Reshaping a minibinder against a gut iron-sulfur flavoprotein

The target was an iron-sulfur flavoprotein from the human gut metagenome, possibly a single domain of the full protein.

Target sequence: MKILILFGSPKTNGSTAKLTGAFMKGIRKSDDVEIVHLFSLQPTPCNACGYCKAANGCSKKDLEKFMAKLEDADAVIVATPVYNLSFPAPMKALFDRFQRYYEAHFRRKIAQPITKHKKALLLVTAGDDEDDGYNIIEKAG

Its site comprised a strand, the adjoining helices and several loops. The binder was an 87-residue miniprotein.

Starting sequence: MDLYERLLRGELPDDGELLSREDTEDYVSLVLRYRPGDYVLEVRYVRPKSEEASPGIPLSGANSDVPGPIPLPFPVDRMTVVQRKVQ

In silico complex, binder last:
């Protein structure tokens, strides 16, 4: 099973990472797991250029490998904190880049722009975005 | 995926306790206490309506427990887990 994890926290040791780690213990060794760190990927935001209204894909090519992995995955885990009732900026930028699929479906009349039926697990950490180490950015001993 | 089935039974990967369960034709909702850290997990799994070939709805599944829907542009069986700190 191909599992793609979209990790939206800027912190690799915060509450979102800990929750993700707890659920990853249920993943089998035979599964193919890839973690995409959105603060490292830095998706370029959609700028409403209109390319996807007339053609497949996006005029911006920074996400082509990512979108191929997304289309091919059997399961997707989205793990993210919520800040001020919204997702972190890289996560929002990624979601906005899904516009290419909405235009394919609604404007260009493609029934299923992504055909593979998937399972999704959405792991959302709400409220205090505390760091237990507060401040363990530099715990080098 | 084993995670879906375990959560639907109220099992957590770590030490956890089922506080409530609501199971209907349309969804399963669970509230779990998750240790350590004094968190509550609110889990919702929306049952697929049928096997008919519904087009991949670009904006699948609104959820009142998150800020706006998470837009997944493919046909999907989704489970949402919201972790909240106990106040």
């Amino acid at each position: 099973m191909k599992i793609l994890i979209l990790f939206g926290s800027p912190k690799t040791n915060g509450s979102t990472a800990k929750l993700t780690g707890a659920f990853m213990k249920g993943i089998r060794k035979s599964d193919d797991v890839e973690i995409v760190h959105l603060f490292s990927l830095q998706p370029t935001p959609c700028n409403a250029c209109g390319y996807c209204k007339a053609a497949n894909g996006c005029s911006k090519k920074d996400l082509e490998k990512f979108m191929a992995k997304l289309e091919d995955a059997d399961a997707v885990i989205v793990a993210t904190p919520v800040y001020n009732l919204s997702f972190p900026a890289p996560m929002k930028a990624l979601f906005d880049r899904f516009q290419r699929y909405y235009e394919a479906h609604f404007r260009r009349k493609i029934a299923q722009p992504i055909t593979k039926h998937k399972k999704a697990l959405l792991l959302v950490t709400a409220g205090d975005d505390e760091d237990d180490g507060y401040n363990i950015i530099e715990k080098a001993g | 995926m084993d995670l879906y089935e375990r959560l639907l039974r109220g099992e957590l990967p770590d030490d956890g306790e089922l506080l409530s369960r609501e199971d209907t034709e349309d969804y399963v909702s669970l509230v779990l206490r998750y240790r350590p850290g004094d968190y509550v997990l609110e889990v919702r799994y929306v049952r697929p309506k049928s096997e008919e070939a519904s087009p991949g709805i670009p904006l699948s599944g609104a959820n009142s427990d998150v800020p706006g829907p998470i837009p997944l542009p493919f046909p999907v069986d989704r489970m949402t887990v919201v972790q909240r700190k106990v106040q």

Initially, the binder's first helix lay against target F23, its long loop crossed target F87, F95 and F98, and its fourth strand paired with the target's backbone from K118 to A126. All structures and binding effects described here are computed estimates that only experiments could confirm. Each round mutated the running best; mutations always refer to the binder, and the residues they contact to the target.

1. P58→Y and P73→L replaced loop prolines that rested on target F106 and on F98 and Y101, respectively. In essence, the pair moved predicted binding neither way, and was set aside. In a shifted pose, Y58 found no steady partner while L73 met target Y101 and Y102, suggesting some latitude along this aromatic patch.

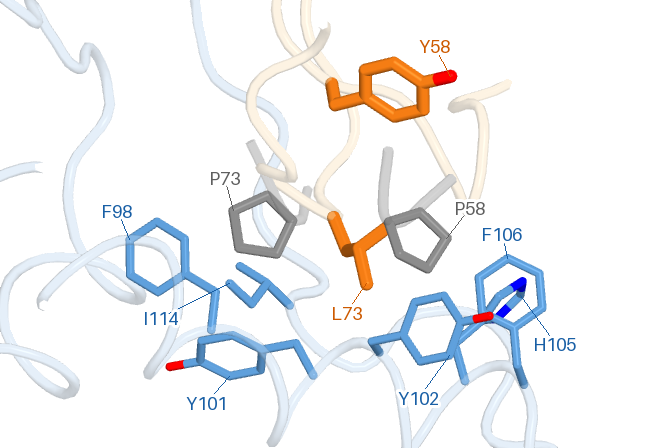
P73→L and P58→Y near target F98, Y101, Y102 and F106, with old side chains gray, new ones orange and target residues blue. Throughout, dashed lines are the polar contacts of just the one model drawn; the discussion ignores those that don't recur across predictions.

2. L3→F, Y39→A, P73→S and D77→N altered residues that respectively packed on target F23, grazed S15, packed on F98 and Y101, and hydrogen-bonded to H117 and the strand backbone. Modelled binding, given these mutations, dropped sharply. The pose shifted, F3 and A39 held no steady contact, and S73 and N77 only brushed the target. Lost aromatic packing and strand pairing may both have contributed.

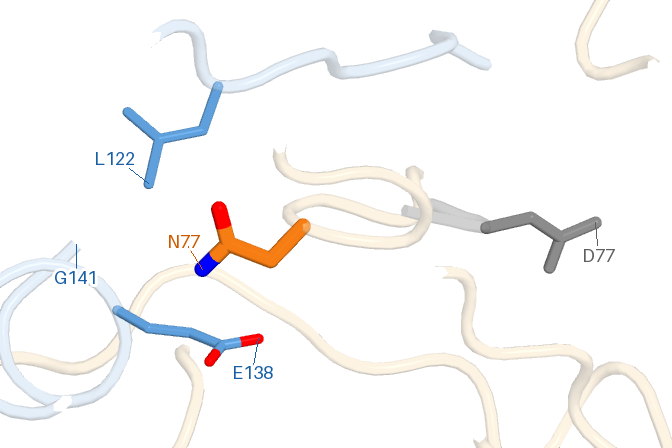
D77→N, with the old binder laid onto the new pose, near target L122, E138 and G141.

3. L7→M, P13→F and D14→W changed residues touching target F23, A22 and K25, while S54→P changed one grazing Q112. The likely effect was weaker predicted binding. M7 and F13 additionally reached target L121 and L19, but W14 merely packed on K25 where aspartate had formed a salt bridge. The extra nonpolar contact apparently did not offset the costs.

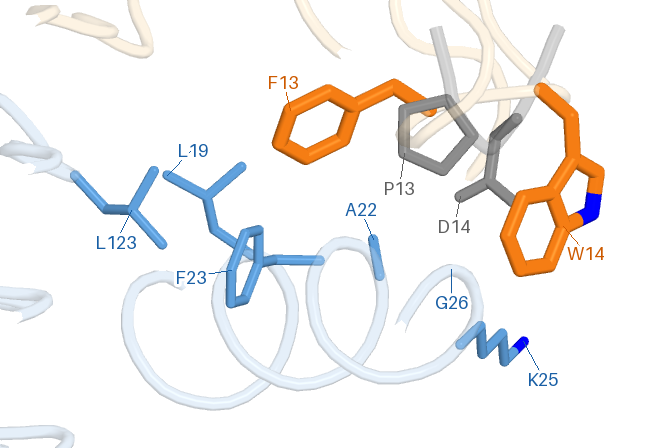
P13→F and D14→W near target L19, A22 and K25.

4. L3→F and P67→S replaced residues packed on target F23 and on the loop around F87; D77→L and M79→I replaced strand residues paired with K118, A120 and L122. As a result, predicted affinity decreased greatly. No reliable pose emerged, so the structure could not explain the loss, although leucine cannot make aspartate's side-chain hydrogen bonds.

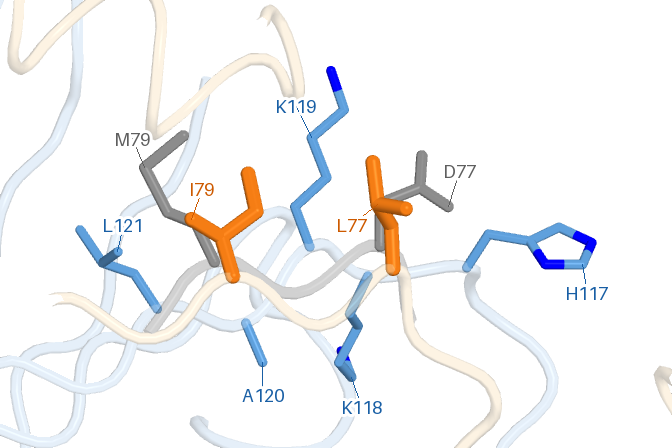
D77→L and M79→I beside target H117 to L121.

5. G56→A and V66→I enlarged loop residues that had grazed target A111 and Q112 and packed on V124, respectively. The pair seemed neutral for modelled binding and was not kept. A56 had no steady contact and I66 only brushed target L85, implying that the original contacts mattered little.

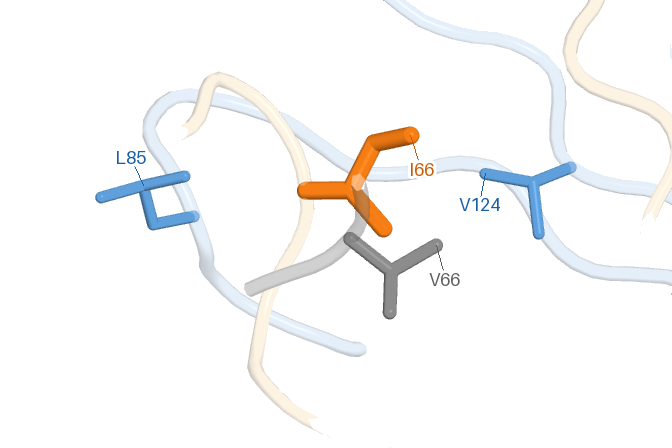
V66→I near target L85 and V124.

6. M1→L and R84→A changed residues in faint contact with the target, the former around K119 and the latter at A126. With them, the binder was predicted to bind less tightly. A84 paired with the backbone of target V124 and A126, and binder R78 with A120. The strand seemed to have slipped from its earlier alignment, perhaps at a cost.

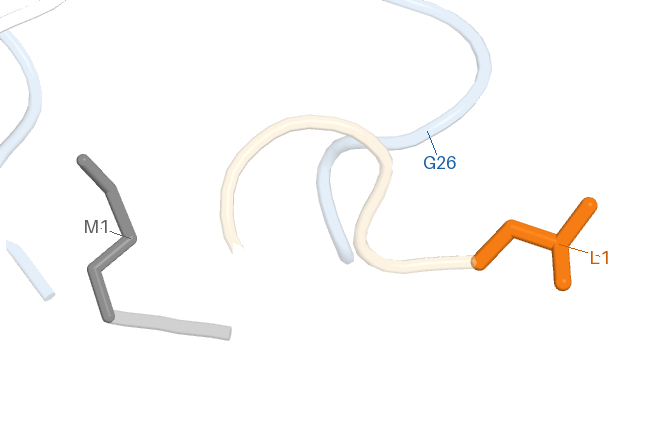
M1→L, with the old binder laid onto the new pose, near target G26.

7. Y39→D and V82→T made two strand positions more polar; the first had grazed target S15, the second V124 and A126. Overall, they left computed binding where it was, and the starting design remained the running best. The pose shifted, with T82 on target I137 and D39 unengaged. Neither original side chain appeared essential.

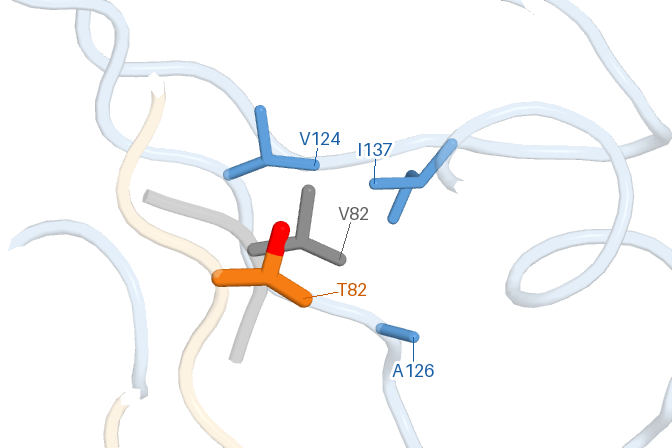
V82→T near target V124, A126 and I137.

8. L3→Q replaced a leucine on target F23, and F74→Y added a hydroxyl to a ring nestled among L70, V76, I114 and K118. Predicted binding, given both, fell. In a shifted pose, Q3 was unengaged and Y74 retained only target I114 and K118. The hydroxyl may have suited this largely nonpolar pocket poorly.

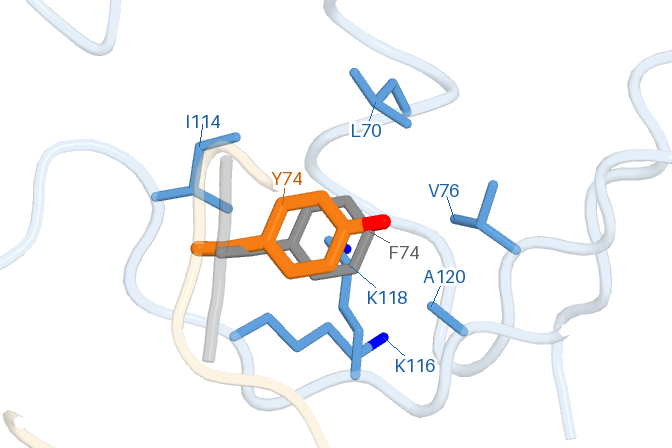
F74→Y among target L70, V76, I114 and K118.

9. L3→W, Y39→P, R78→V and V81→E changed a contact with target F23, faint contacts with S15 and with A120 and L122, and a strand valine packed on F23 and L123. The expected effect was much weaker binding. W3 still met target F23, but the strand realigned and E81 lost the valine's backbone hydrogen bonds. A charge in that hydrophobic position was a plausible cause, though it was not tested alone.

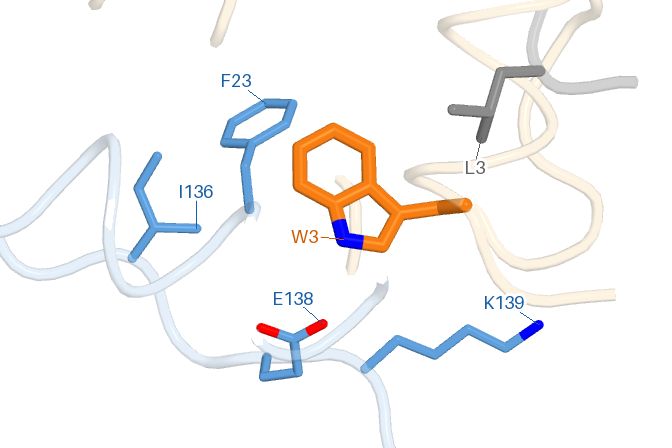
L3→W, with the old binder laid onto the new pose, near target F23, I136, E138 and K139.

10. P36→R changed a residue with no steady contact. Alongside it, V76→Q, R78→L and T80→V changed strand residues that packed on target K119 and A120, grazed A120 and L122, and packed on L122, respectively. In consequence, predicted affinity increased, and this design became the running best. Q76 and L78 packed on target A120 and V80 on L122, while R36 stayed unengaged. A more hydrophobic strand face probably suited these nonpolar partners, but no single mutation could be credited. Binder Y4 also moved onto target A22 and F23, as it had in some rounds that brought no gain.

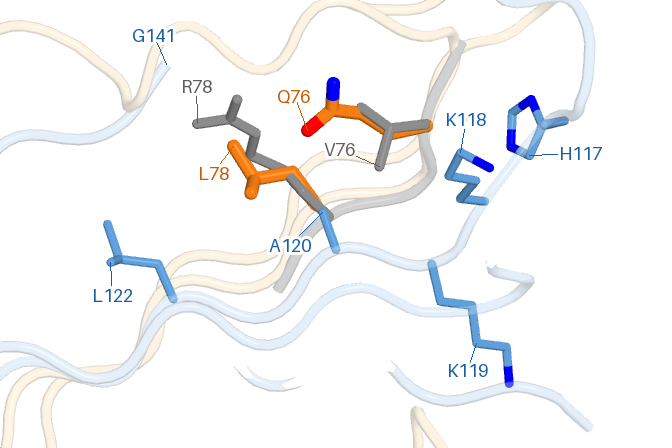
V76→Q and R78→L near target K119, A120 and L122.

11. S60→E and V66→E introduced acids at loop positions that had no steady contact in the running best. On balance they seemed not to alter modelled binding, and were dropped. E60 engaged target L85 and formed a salt bridge with K139, while E66 stayed free. Lost loop packing on target F87, F95 and L122 may have cancelled the gains.

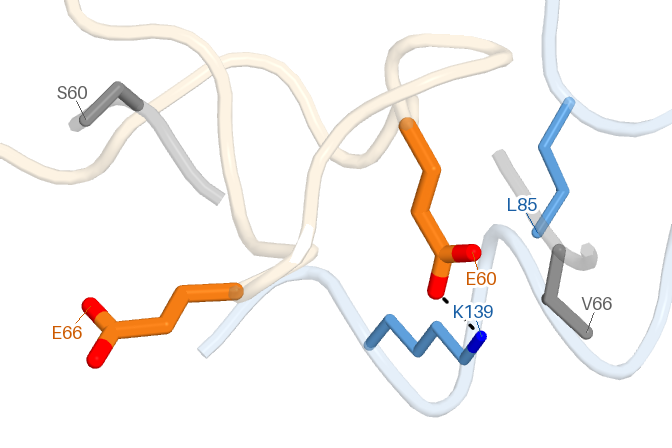
S60→E and V66→E, with the old binder laid onto the new pose, near target L85 and K139.

12. I70→F and V81→Y put aromatic rings in place of residues packed on target F87 and L122 and on F23 and L123, respectively. With these, the binder appeared in the model to bind far less tightly. Both rings touched more of the target, although binder F74 lost target L70. Crowding was possible, but the contacts did not explain so large a decline.

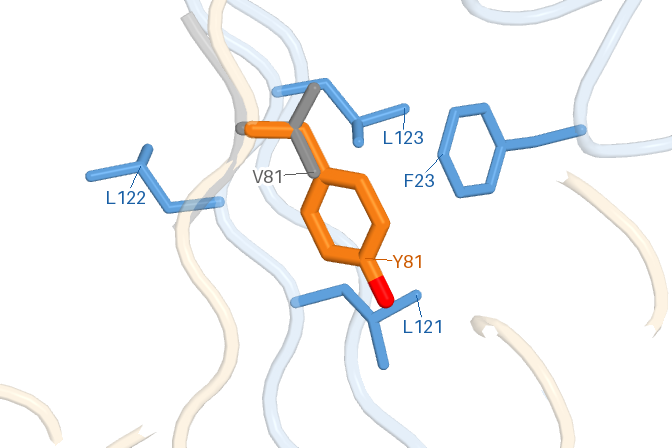
V81→Y near target F23, L121, L122 and L123.

13. L8→M changed a helix residue lying on target G26 and I27, and D65→E lengthened a loop residue with no steady partner. Together they pushed predicted binding upward, giving a new running best. M8 added target F23 and I77 to its contacts, and E65 reached A126. Flexible methionine may have filled the hydrophobic space between target helix and strand better, though the two effects were not separated.

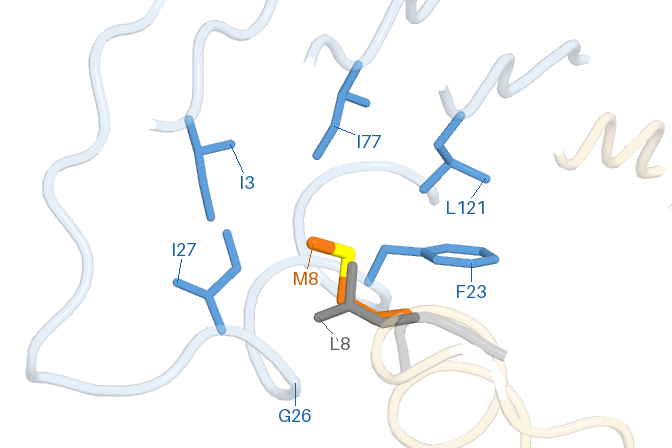
L8→M among target F23, G26, I27 and I77.

14. M8→Q, A53→G, L78→N and M79→F altered that methionine, a residue grazing target Q112, and strand residues packed on A120 and L121. Computed binding, given this set, dropped steeply. Q8 lost target I27 and I77, N78 remained on A120, and F79 kept its backbone bonds but lost L121. Polar amides in nonpolar surroundings and a poorly fitting ring could each have contributed.

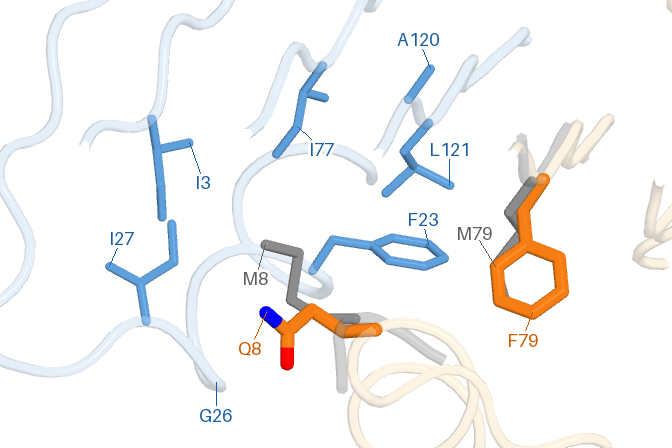
M8→Q and M79→F near target F23, I27, I77 and L121.

15. E5→D shortened a helix residue packed on target K25 and G26, and F74→Y again changed the ring beside L70 and V76. The likely effect was that modelled binding weakened. D5 only skimmed its former partners, and Y74 left the pocket for target P113. This echoed round 8, although tyrosine was never tested alone.

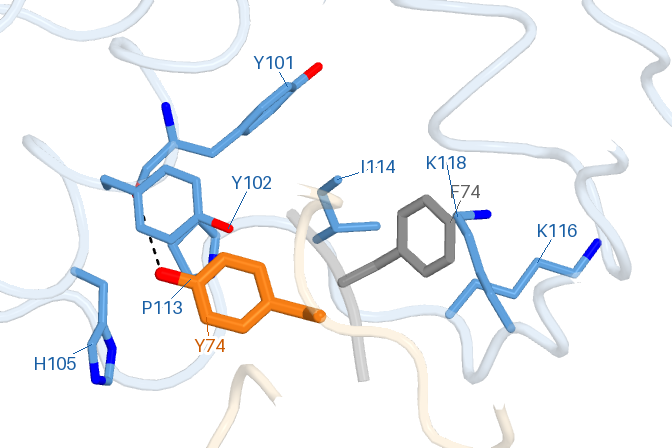
F74→Y near target P113, I114 and K118.

16. Y4→A removed a ring packed on target L19, A22 and F23, and R9→S an arginine that hydrogen-bonded to the G26 backbone and lay against the like-charged R28. L78→K and R84→K changed residues resting on target A120 and grazing A126 and D129. As a result, expected affinity decreased. A4 lost target L19, K78 barely reached A120, and S9 and K84 were unengaged. Thinner packing along both helix and strand probably outweighed any relief of charge repulsion.

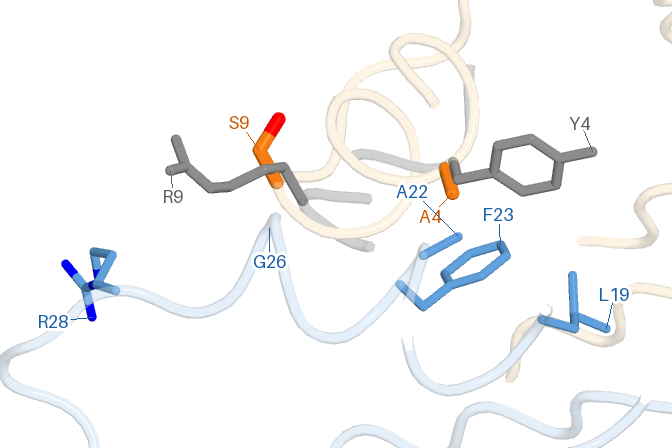
Y4→A and R9→S near target L19, A22, F23, G26 and R28.

17. P55→A and P75→N replaced loop prolines, one on target H105 and the other on H117 and bonded to the K118 backbone. They appeared neutral for predicted binding and were not retained. A55 lost its contact, whereas N75 preserved both interactions, suggesting that neither proline ring was required.

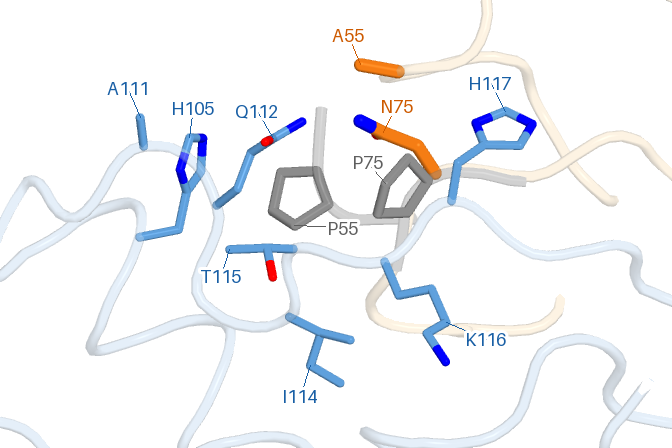
P75→N and P55→A near target H105 and H117.

18. A53→R and L72→F enlarged loop residues that grazed target Q112 and a nonpolar patch including V78, F95 and A120, respectively. With them, the binder was predicted to bind about as tightly, so the running best stood. R53 still only brushed target Q112, while F72 packed on V78 and A120. The ring apparently fitted without adding much.

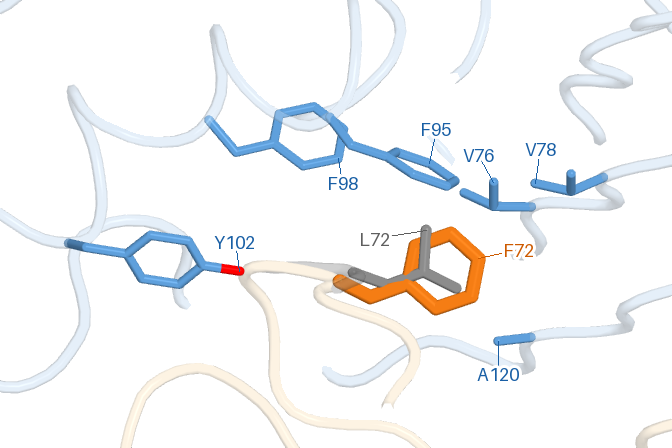
L72→F near target V78, F95 and A120.

The best design overall came from round 13 and carried L8→M, P36→R, D65→E, V76→Q, R78→L and T80→V. Its predicted binding was far better than that of the start, and its interface was modelled with confidence.

Final sequence: MDLYERLMRGELPDDGELLSREDTEDYVSLVLRYRRGDYVLEVRYVRPKSEEASPGIPLSGANSEVPGPIPLPFPQDLMVVVQRKVQ

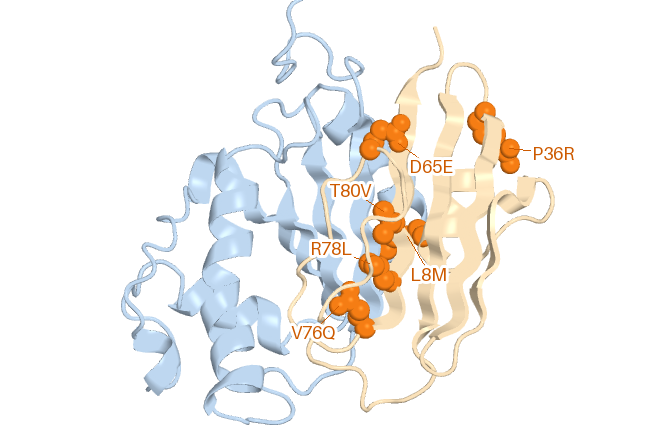
The final complex, with the target pale blue, the binder pale orange and side chains that differ from the start as orange spheres.

The predictions favored a binder strand paired with target K118 to A126 through D77, M79, V81 and Q83, with D77 also hydrogen-bonding to target H117. Along it, they favored modest hydrophobic side chains: L78 on target A120, M79 on L121, V80 on L122, and V81 on F23 and L123. In the binder's helix, Y4, L7 and M8 covered the nonpolar surface around target F23, while the long side chains of E5 and R9 reached K25, G26 and R28. In its loop, P67 sat by target F87, I70 on L122, and F74 in the pocket formed by L70 and V76. Binder positions 55, 58, 66, 72 and 75 appeared more tolerant.

Because mutations came in groups, what to avoid was less certain. The predictions disfavored designs that replaced binder D77 or M79, put charge or bulk at 81, added a hydroxyl at 74, or placed polar residues at 8 or in place of L78. Additional contacts alone did not ensure stronger predicted binding.